The binder covers a largely helical surface of an HTH marR-type domain-containing protein from Candidatus Thorarchaeota, where hydrophobic side chains lie between a pair of arginines and a polar loop. Structures and binding outcomes here are all computed, and none comes from experiment.

Target sequence: MAFQLPGSALVVLRSLARSGPMSPKEITSTTKLPPRTVSSAIKRLSRLRLLRRVPDLQDMRKCLYGPNLEVAKEMVTKYGSDSMVAVQLSLILAVR

Starting minibinder, 88 residues: MSMREKIIKSIRELVKELRKELKKKGASEEIIFIAEGYGKFLIKFFRRLPKKTANAILNILESFASSPKIKRRVKKIRKDFLEYIKEQ

This is the structural model for those sequences.
Amino acid sequence: MAFQLPGSALVVLRSLARSGPMSPKEITSTTKLPPRTVSSAIKRLSRLRLLRRVPDLQDMRKCLYGPNLEVAKEMVTKYGSDSMVAVQLSLILAVR
Amino acid sequence: MSMREKIIKSIRELVKELRKELKKKGASEEIIFIAEGYGKFLIKFFRRLPKKTANAILNILESFASSPKIKRRVKKIRKDFLEYIKEQ
Repeated sequence: MAFQLPGSALVVLRSLARSGPMSPKEITSTTKLPPRTVSSAIKRLSRLRLLRRVPDLQDMRKCLYGPNLEVAKEMVTKYGSDSMVAVQLSLILAVR
Repeated sequence: MSMREKIIKSIRELVKELRKELKKKGASEEIIFIAEGYGKFLIKFFRRLPKKTANAILNILESFASSPKIKRRVKKIRKDFLEYIKEQ
């Protein structure tokens, strides 16, 4: 198994998939994770291209993150549906 | 009752117990959804999952648990699951 997401990163990704684009402050308050943990999760997810940046039209200096579910689907295919990272992403992709 | 049915029933009970414990501890809805998701995934793909992946899921479910009762249930499920695979 090549890798799996940290539990905190999976929580952040789930929160974004459920609630829509959020700033790091909003993610922190929604998930109840420590701010430093949220920052680390965002960095990890961004490196994997699992987040996308969304402009906040009311405050263009504010950075909103949304989930990149298309990349998540690509990763499930790439690593195989029976890999741990694919299992984790499948939990997120089943949001409806 | 078959061994497969016994294991699935045990996983369902584990999920119910974990949900109650996590709610009592104030875990976020996201954490509860993920914990339940792992259990439901294991039930749905019971026959298709490699041993390593199933064991990794059980390790994660155990890590959510605080109580000895839930930890004992995970150990029992792991034992029964490994026995089931050997008998295939």

The binder's second helix lies across target L10 to R18 and M84 to L91, while its third helix and the preceding loop meet target D82 and M84. Each variant is built on and compared with the reference, the best design so far, beginning with the starting sequence.

How does predicted affinity change with E30R?

Result: It falls sharply. In the reference, E30 on the second helix rests against target R14 and S15 and forms a salt bridge with R18. The variant has no reliable bound model, plausibly because its arginine brings positive charge to an already positive patch.

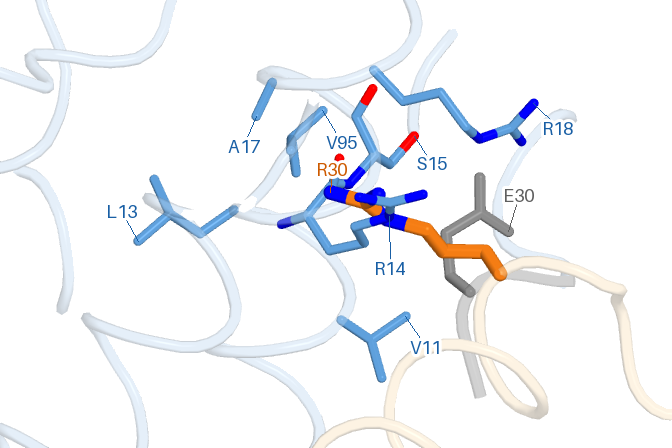
E30R laid onto the reference pose, with the old side chain gray, the new one orange and target residues, including R14, S15 and R18, blue. These views use one predicted model apiece and draw its polar contacts as dashes; the text follows the consensus of the predictions, so the two can differ.

How does binding shift, if at all, with S66E?

Result: Predicted binding stays about the same. Neither serine nor glutamate at this binder loop position makes lasting contact with the target, which probably explains the indifference. The reference keeps S66.

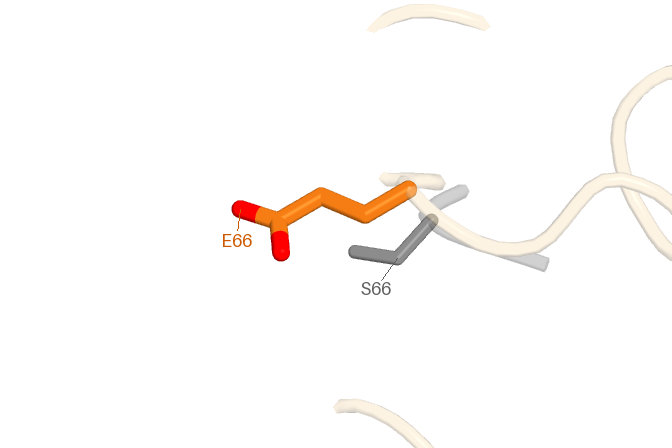
S66E, with no target residue near enough to be drawn.

If the binder carried F41L + T53S, would it bind more strongly?

Result: No, predicted binding weakens greatly. F41 on the second helix lies against target V87 and L91, and T53 on the third hydrogen-bonds to the backbone of target D82. With both side chains smaller, the binder cannot be placed with confidence, and the replacements' separate effects are unknown.

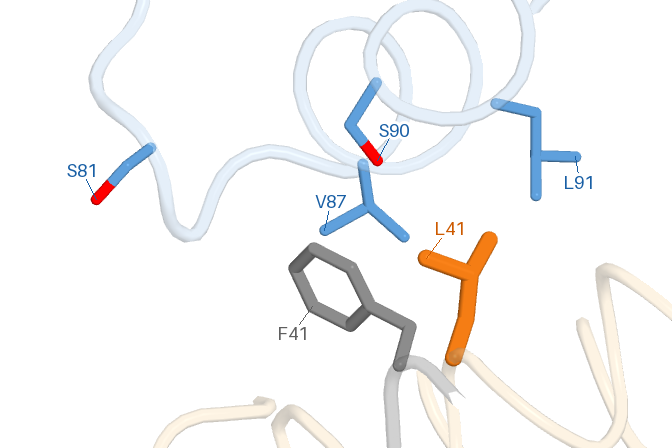
F41L beside target S81, V87, S90 and L91.

Could I57A cost the binder some of its grip?

Result: Yes, the predicted grip loosens a great deal. I57 on the third helix presses against target M84. No convincing complex emerges with alanine, which is probably too small to fill that hydrophobic space.

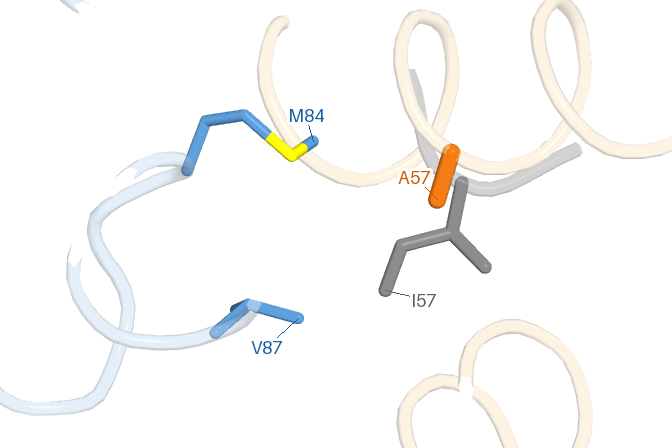
I57A beside target M84 and V87.

Is F41E affinity-enhancing, affinity-reducing or affinity-neutral?

Result: Affinity-reducing, by prediction. Glutamate still touches target V87 and L91, and binder K52 gains contact with target A2. A charged group is likely a poor substitute for an aromatic ring against these nonpolar neighbours, so F41 stays.

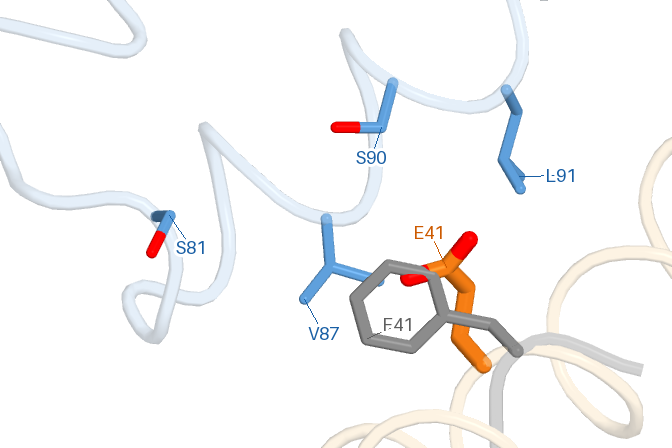
F41E with target S81, V87, S90 and L91.

What happens to predicted affinity with I34M + Y38Q?

Result: It drops steeply. Both positions lie on the second helix: I34 meets target L10 and V11, while Y38 nestles among M84, V87, Q88 and L91 and hydrogen-bonds to Q88. The variant's placement is uncertain. More flexible side chains may fit this surface poorly, though neither replacement can be blamed individually.

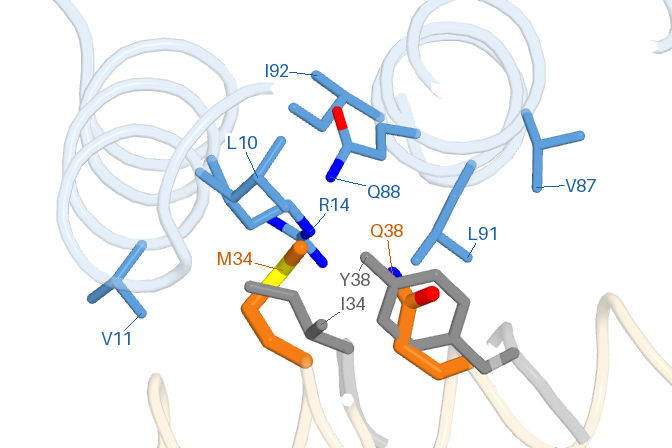
I34M + Y38Q among target L10, V11, V87, Q88 and L91.

Which way, if any, does Y38N move binding?

Result: Predicted binding shifts far downward, leaving no dependable model of the complex. Asparagine can form hydrogen bonds, but it probably lacks the reach to meet target Q88 and the ring area to cover M84, V87 and L91 as tyrosine does.

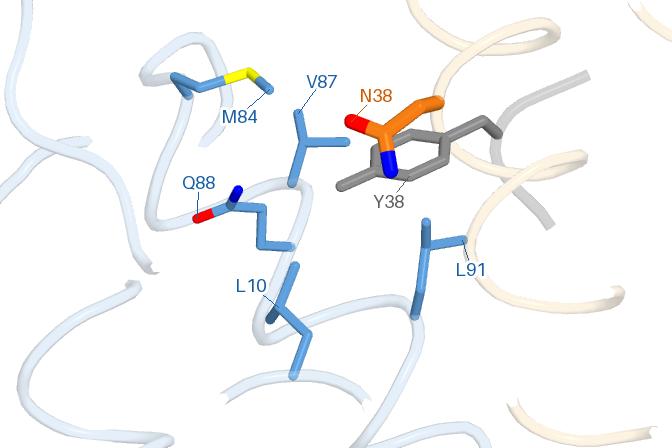
Y38N near target M84, V87, Q88 and L91.

Would I34K + P50E strengthen binding?

Result: No, it is expected to weaken severely, and the bound arrangement is unresolved. Lysine replaces the isoleucine facing target L10 and V11, and glutamate replaces a loop proline touching target D82. Charge against a hydrophobic patch, or one acid beside another, could each be responsible.

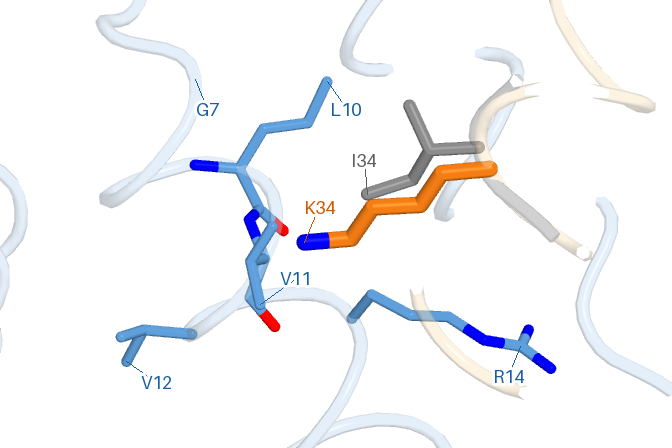
I34K laid onto the reference pose, near target L10, V11 and R14.

Could E30D loosen the binder's hold?

Result: No, the modelled hold tightens greatly. Aspartate keeps glutamate's contacts with target R14 and S15 and its salt bridge to R18, and now pairs with R14 too. The shorter side chain seems to position the negative charge better between the arginines. Binder S28 also gains contact with target T31 and K32, including a hydrogen bond to the T31 backbone. This variant becomes the reference.

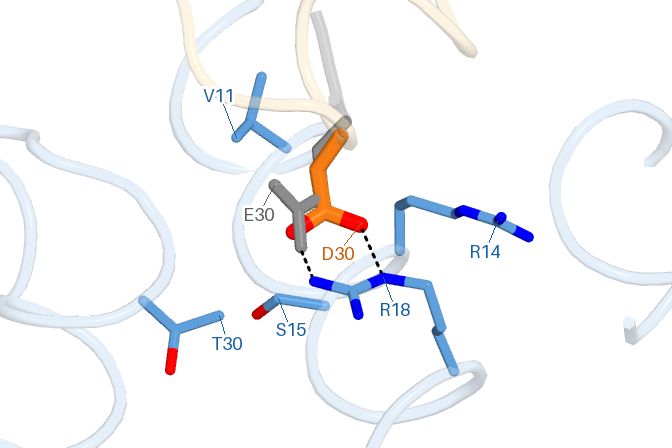
E30D beside target R14, S15 and R18.

Does F41Y + P50S enhance affinity, reduce it or leave it unchanged?

Result: It enhances predicted affinity. Y41 retains contact with target V87 and L91, adds S90 and hydrogen-bonds to the S81 backbone. Where proline only touched target D82, S50 hydrogen-bonds to it through both backbone and side chain. Binder F45 now meets target S81, and binder T53 adds a hydrogen bond and packing with D82, although S28 loses its contacts.

Both replacements supply hydrogen-bond donors to the polar loop, so either or both may account for the gain. They are carried forward together.

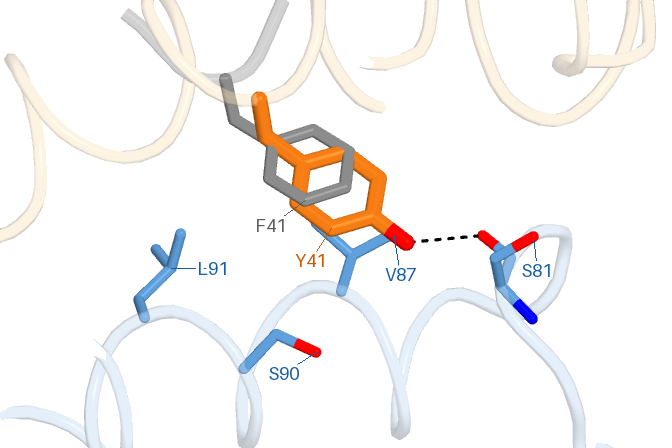
F41Y beside target S81, V87, S90 and L91.

What does I57F do to predicted affinity?

Result: It falls sharply. Phenylalanine touches target M84 and V87, just as isoleucine does in the current reference. However, binder I34 loses target V11, Y38 loses V87 and F45 loses S81, while the S28 contacts return. The bulkier ring may push the binder out of its seat. Together with I57A, this suggests a space suited to a medium-sized side chain.

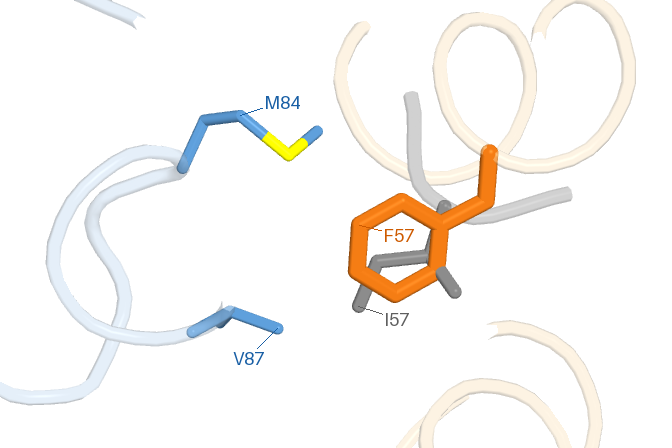
I57F against target M84 and V87.

How does binding respond to F33A + I60N?

Result: Predicted binding shifts upward. On the second helix, alanine still touches target R14 despite the loss of the ring. On the third, I60 only grazes target Q4 and M84, whereas N60 hydrogen-bonds to Q4. Binder E29 gains a salt bridge with target R18 and binder I31 reaches V11, while Y38 loses L10 and Y41 loses L91.

Less bulk may let the second helix settle differently, and asparagine suits a polar partner, but their contributions cannot be separated. The pair enters the reference.

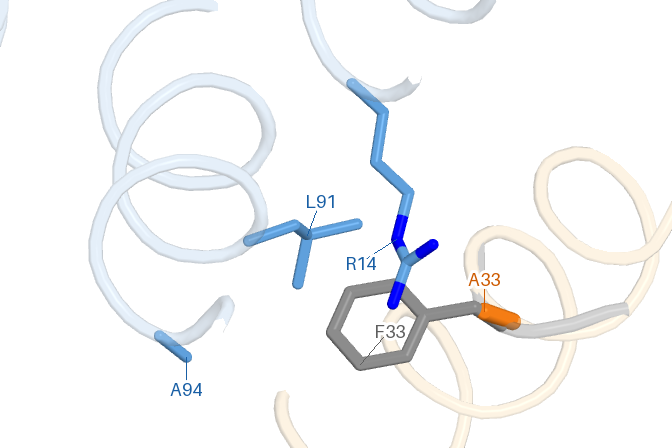
F33A near target R14, L91 and A94.

With Y41L, would the binder hold the target more tightly?

Result: No, predicted binding is much weaker. Leucine touches target V87 and L91 but gives up S90 and the hydrogen bond to the S81 backbone. Binder F45 also loses S81, and binder K52 picks up target A2. Hydrophobic contact alone appears insufficient here, so tyrosine stays.

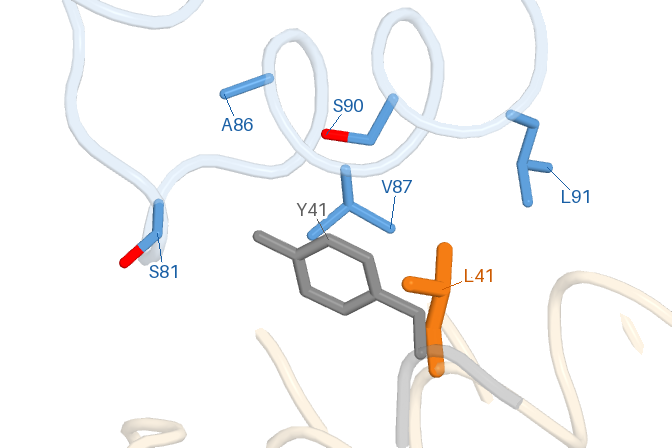
Y41L with target S81, V87, S90 and L91.

Could E29W + D30L cost the binder some grip?

Result: Yes, the computed grip loosens. W29 still lies against target R18, and L30 touches R14, S15 and T31, but neither can form the salt bridges of the acids they replace. Binder I31 and A33 also lose their contacts, while T53 gains target S83. Packing apparently cannot make up for the lost charge pairing, and both acids are retained.

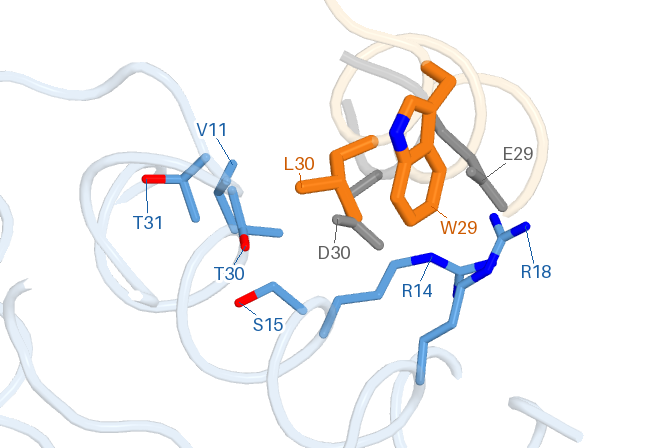
E29W + D30L beside target R14, S15, R18 and T31.

Is D30E + F45L enhancing, reducing or neutral for affinity?

Result: It is predicted to reduce affinity. E30 forms salt bridges with both target arginines, but its packing moves from R14 to R18. Binder E29 loses R18, and binder I31 loses V11. On the same helix, L45 scarcely reaches target S81, which F45 rests against. The result agrees with the earlier preference for aspartate, though the smaller residue at 45 may contribute. Neither replacement is kept.

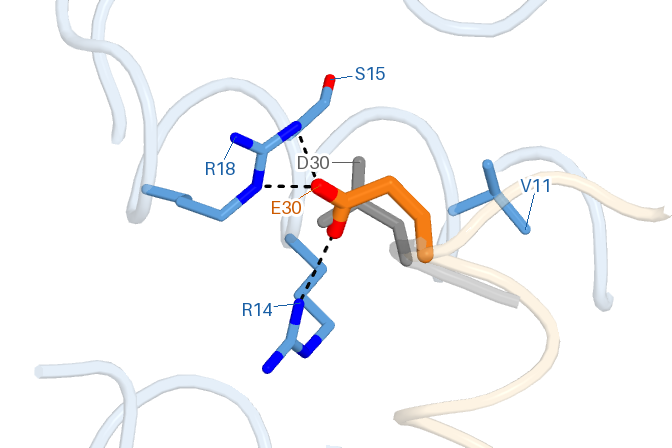
D30E near target R14, S15 and R18.

How does predicted affinity respond to A33W + Y41L?

Result: It falls steeply. W33 keeps contact with target R14 and adds L91, while L41 touches only L91, losing V87, S90 and the hydrogen bond to S81. Binder E29, Y38 and F45 also lose packing, though S28 regains its contacts. Y41L alone already causes a large predicted loss, so this shows only that tryptophan does not rescue it.

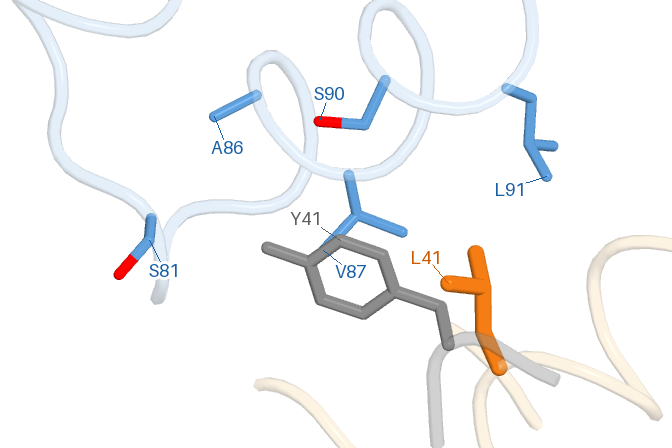
Y41L amid target S81, V87, S90 and L91.

The best design overall carries E30D + F33A + F41Y + P50S + I60N. It is predicted to bind far better than the starting design, with a confidently modelled interface.

Final sequence: MSMREKIIKSIRELVKELRKELKKKGASEDIIAIAEGYGKYLIKFFRRLSKKTANAILNNLESFASSPKIKRRVKKIRKDFLEYIKEQ

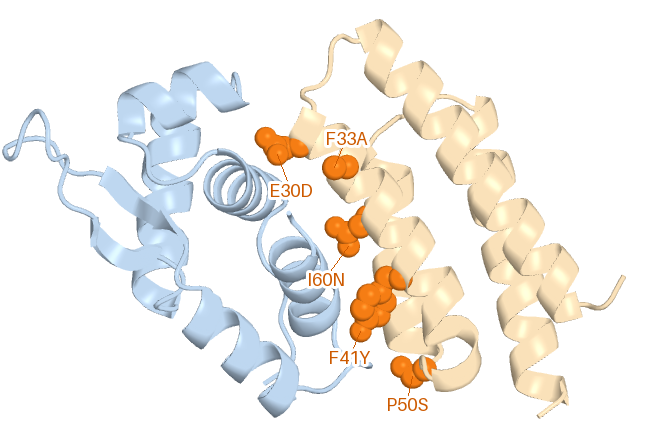
The final complex, with the target pale blue, the binder pale orange and side chains that differ from the start as orange spheres.

Against this target, the predictions favor negative charge facing R14 and R18, especially a short aspartate at binder position 30, supported by E29. Across the hydrophobic middle, they favor keeping Y38 against M84, V87, Q88 and L91, and a medium-sized isoleucine at 57 against M84 and V87. I34 against L10 and V11, and F45 against S81, also look worth keeping, although each is changed only in combination.

At the polar edge, they favor hydrogen-bond donors: tyrosine at binder position 41 for the target S81 backbone, and S50 and T53 for D82. A small residue at 33 with asparagine at 60, facing target Q4, is favored as a pair.

The predictions argue against positive charge at binder position 30, trading the acids at 29 and 30 for hydrophobic residues, shrinking 38, placing leucine or glutamate at 41, and making 57 much smaller or larger.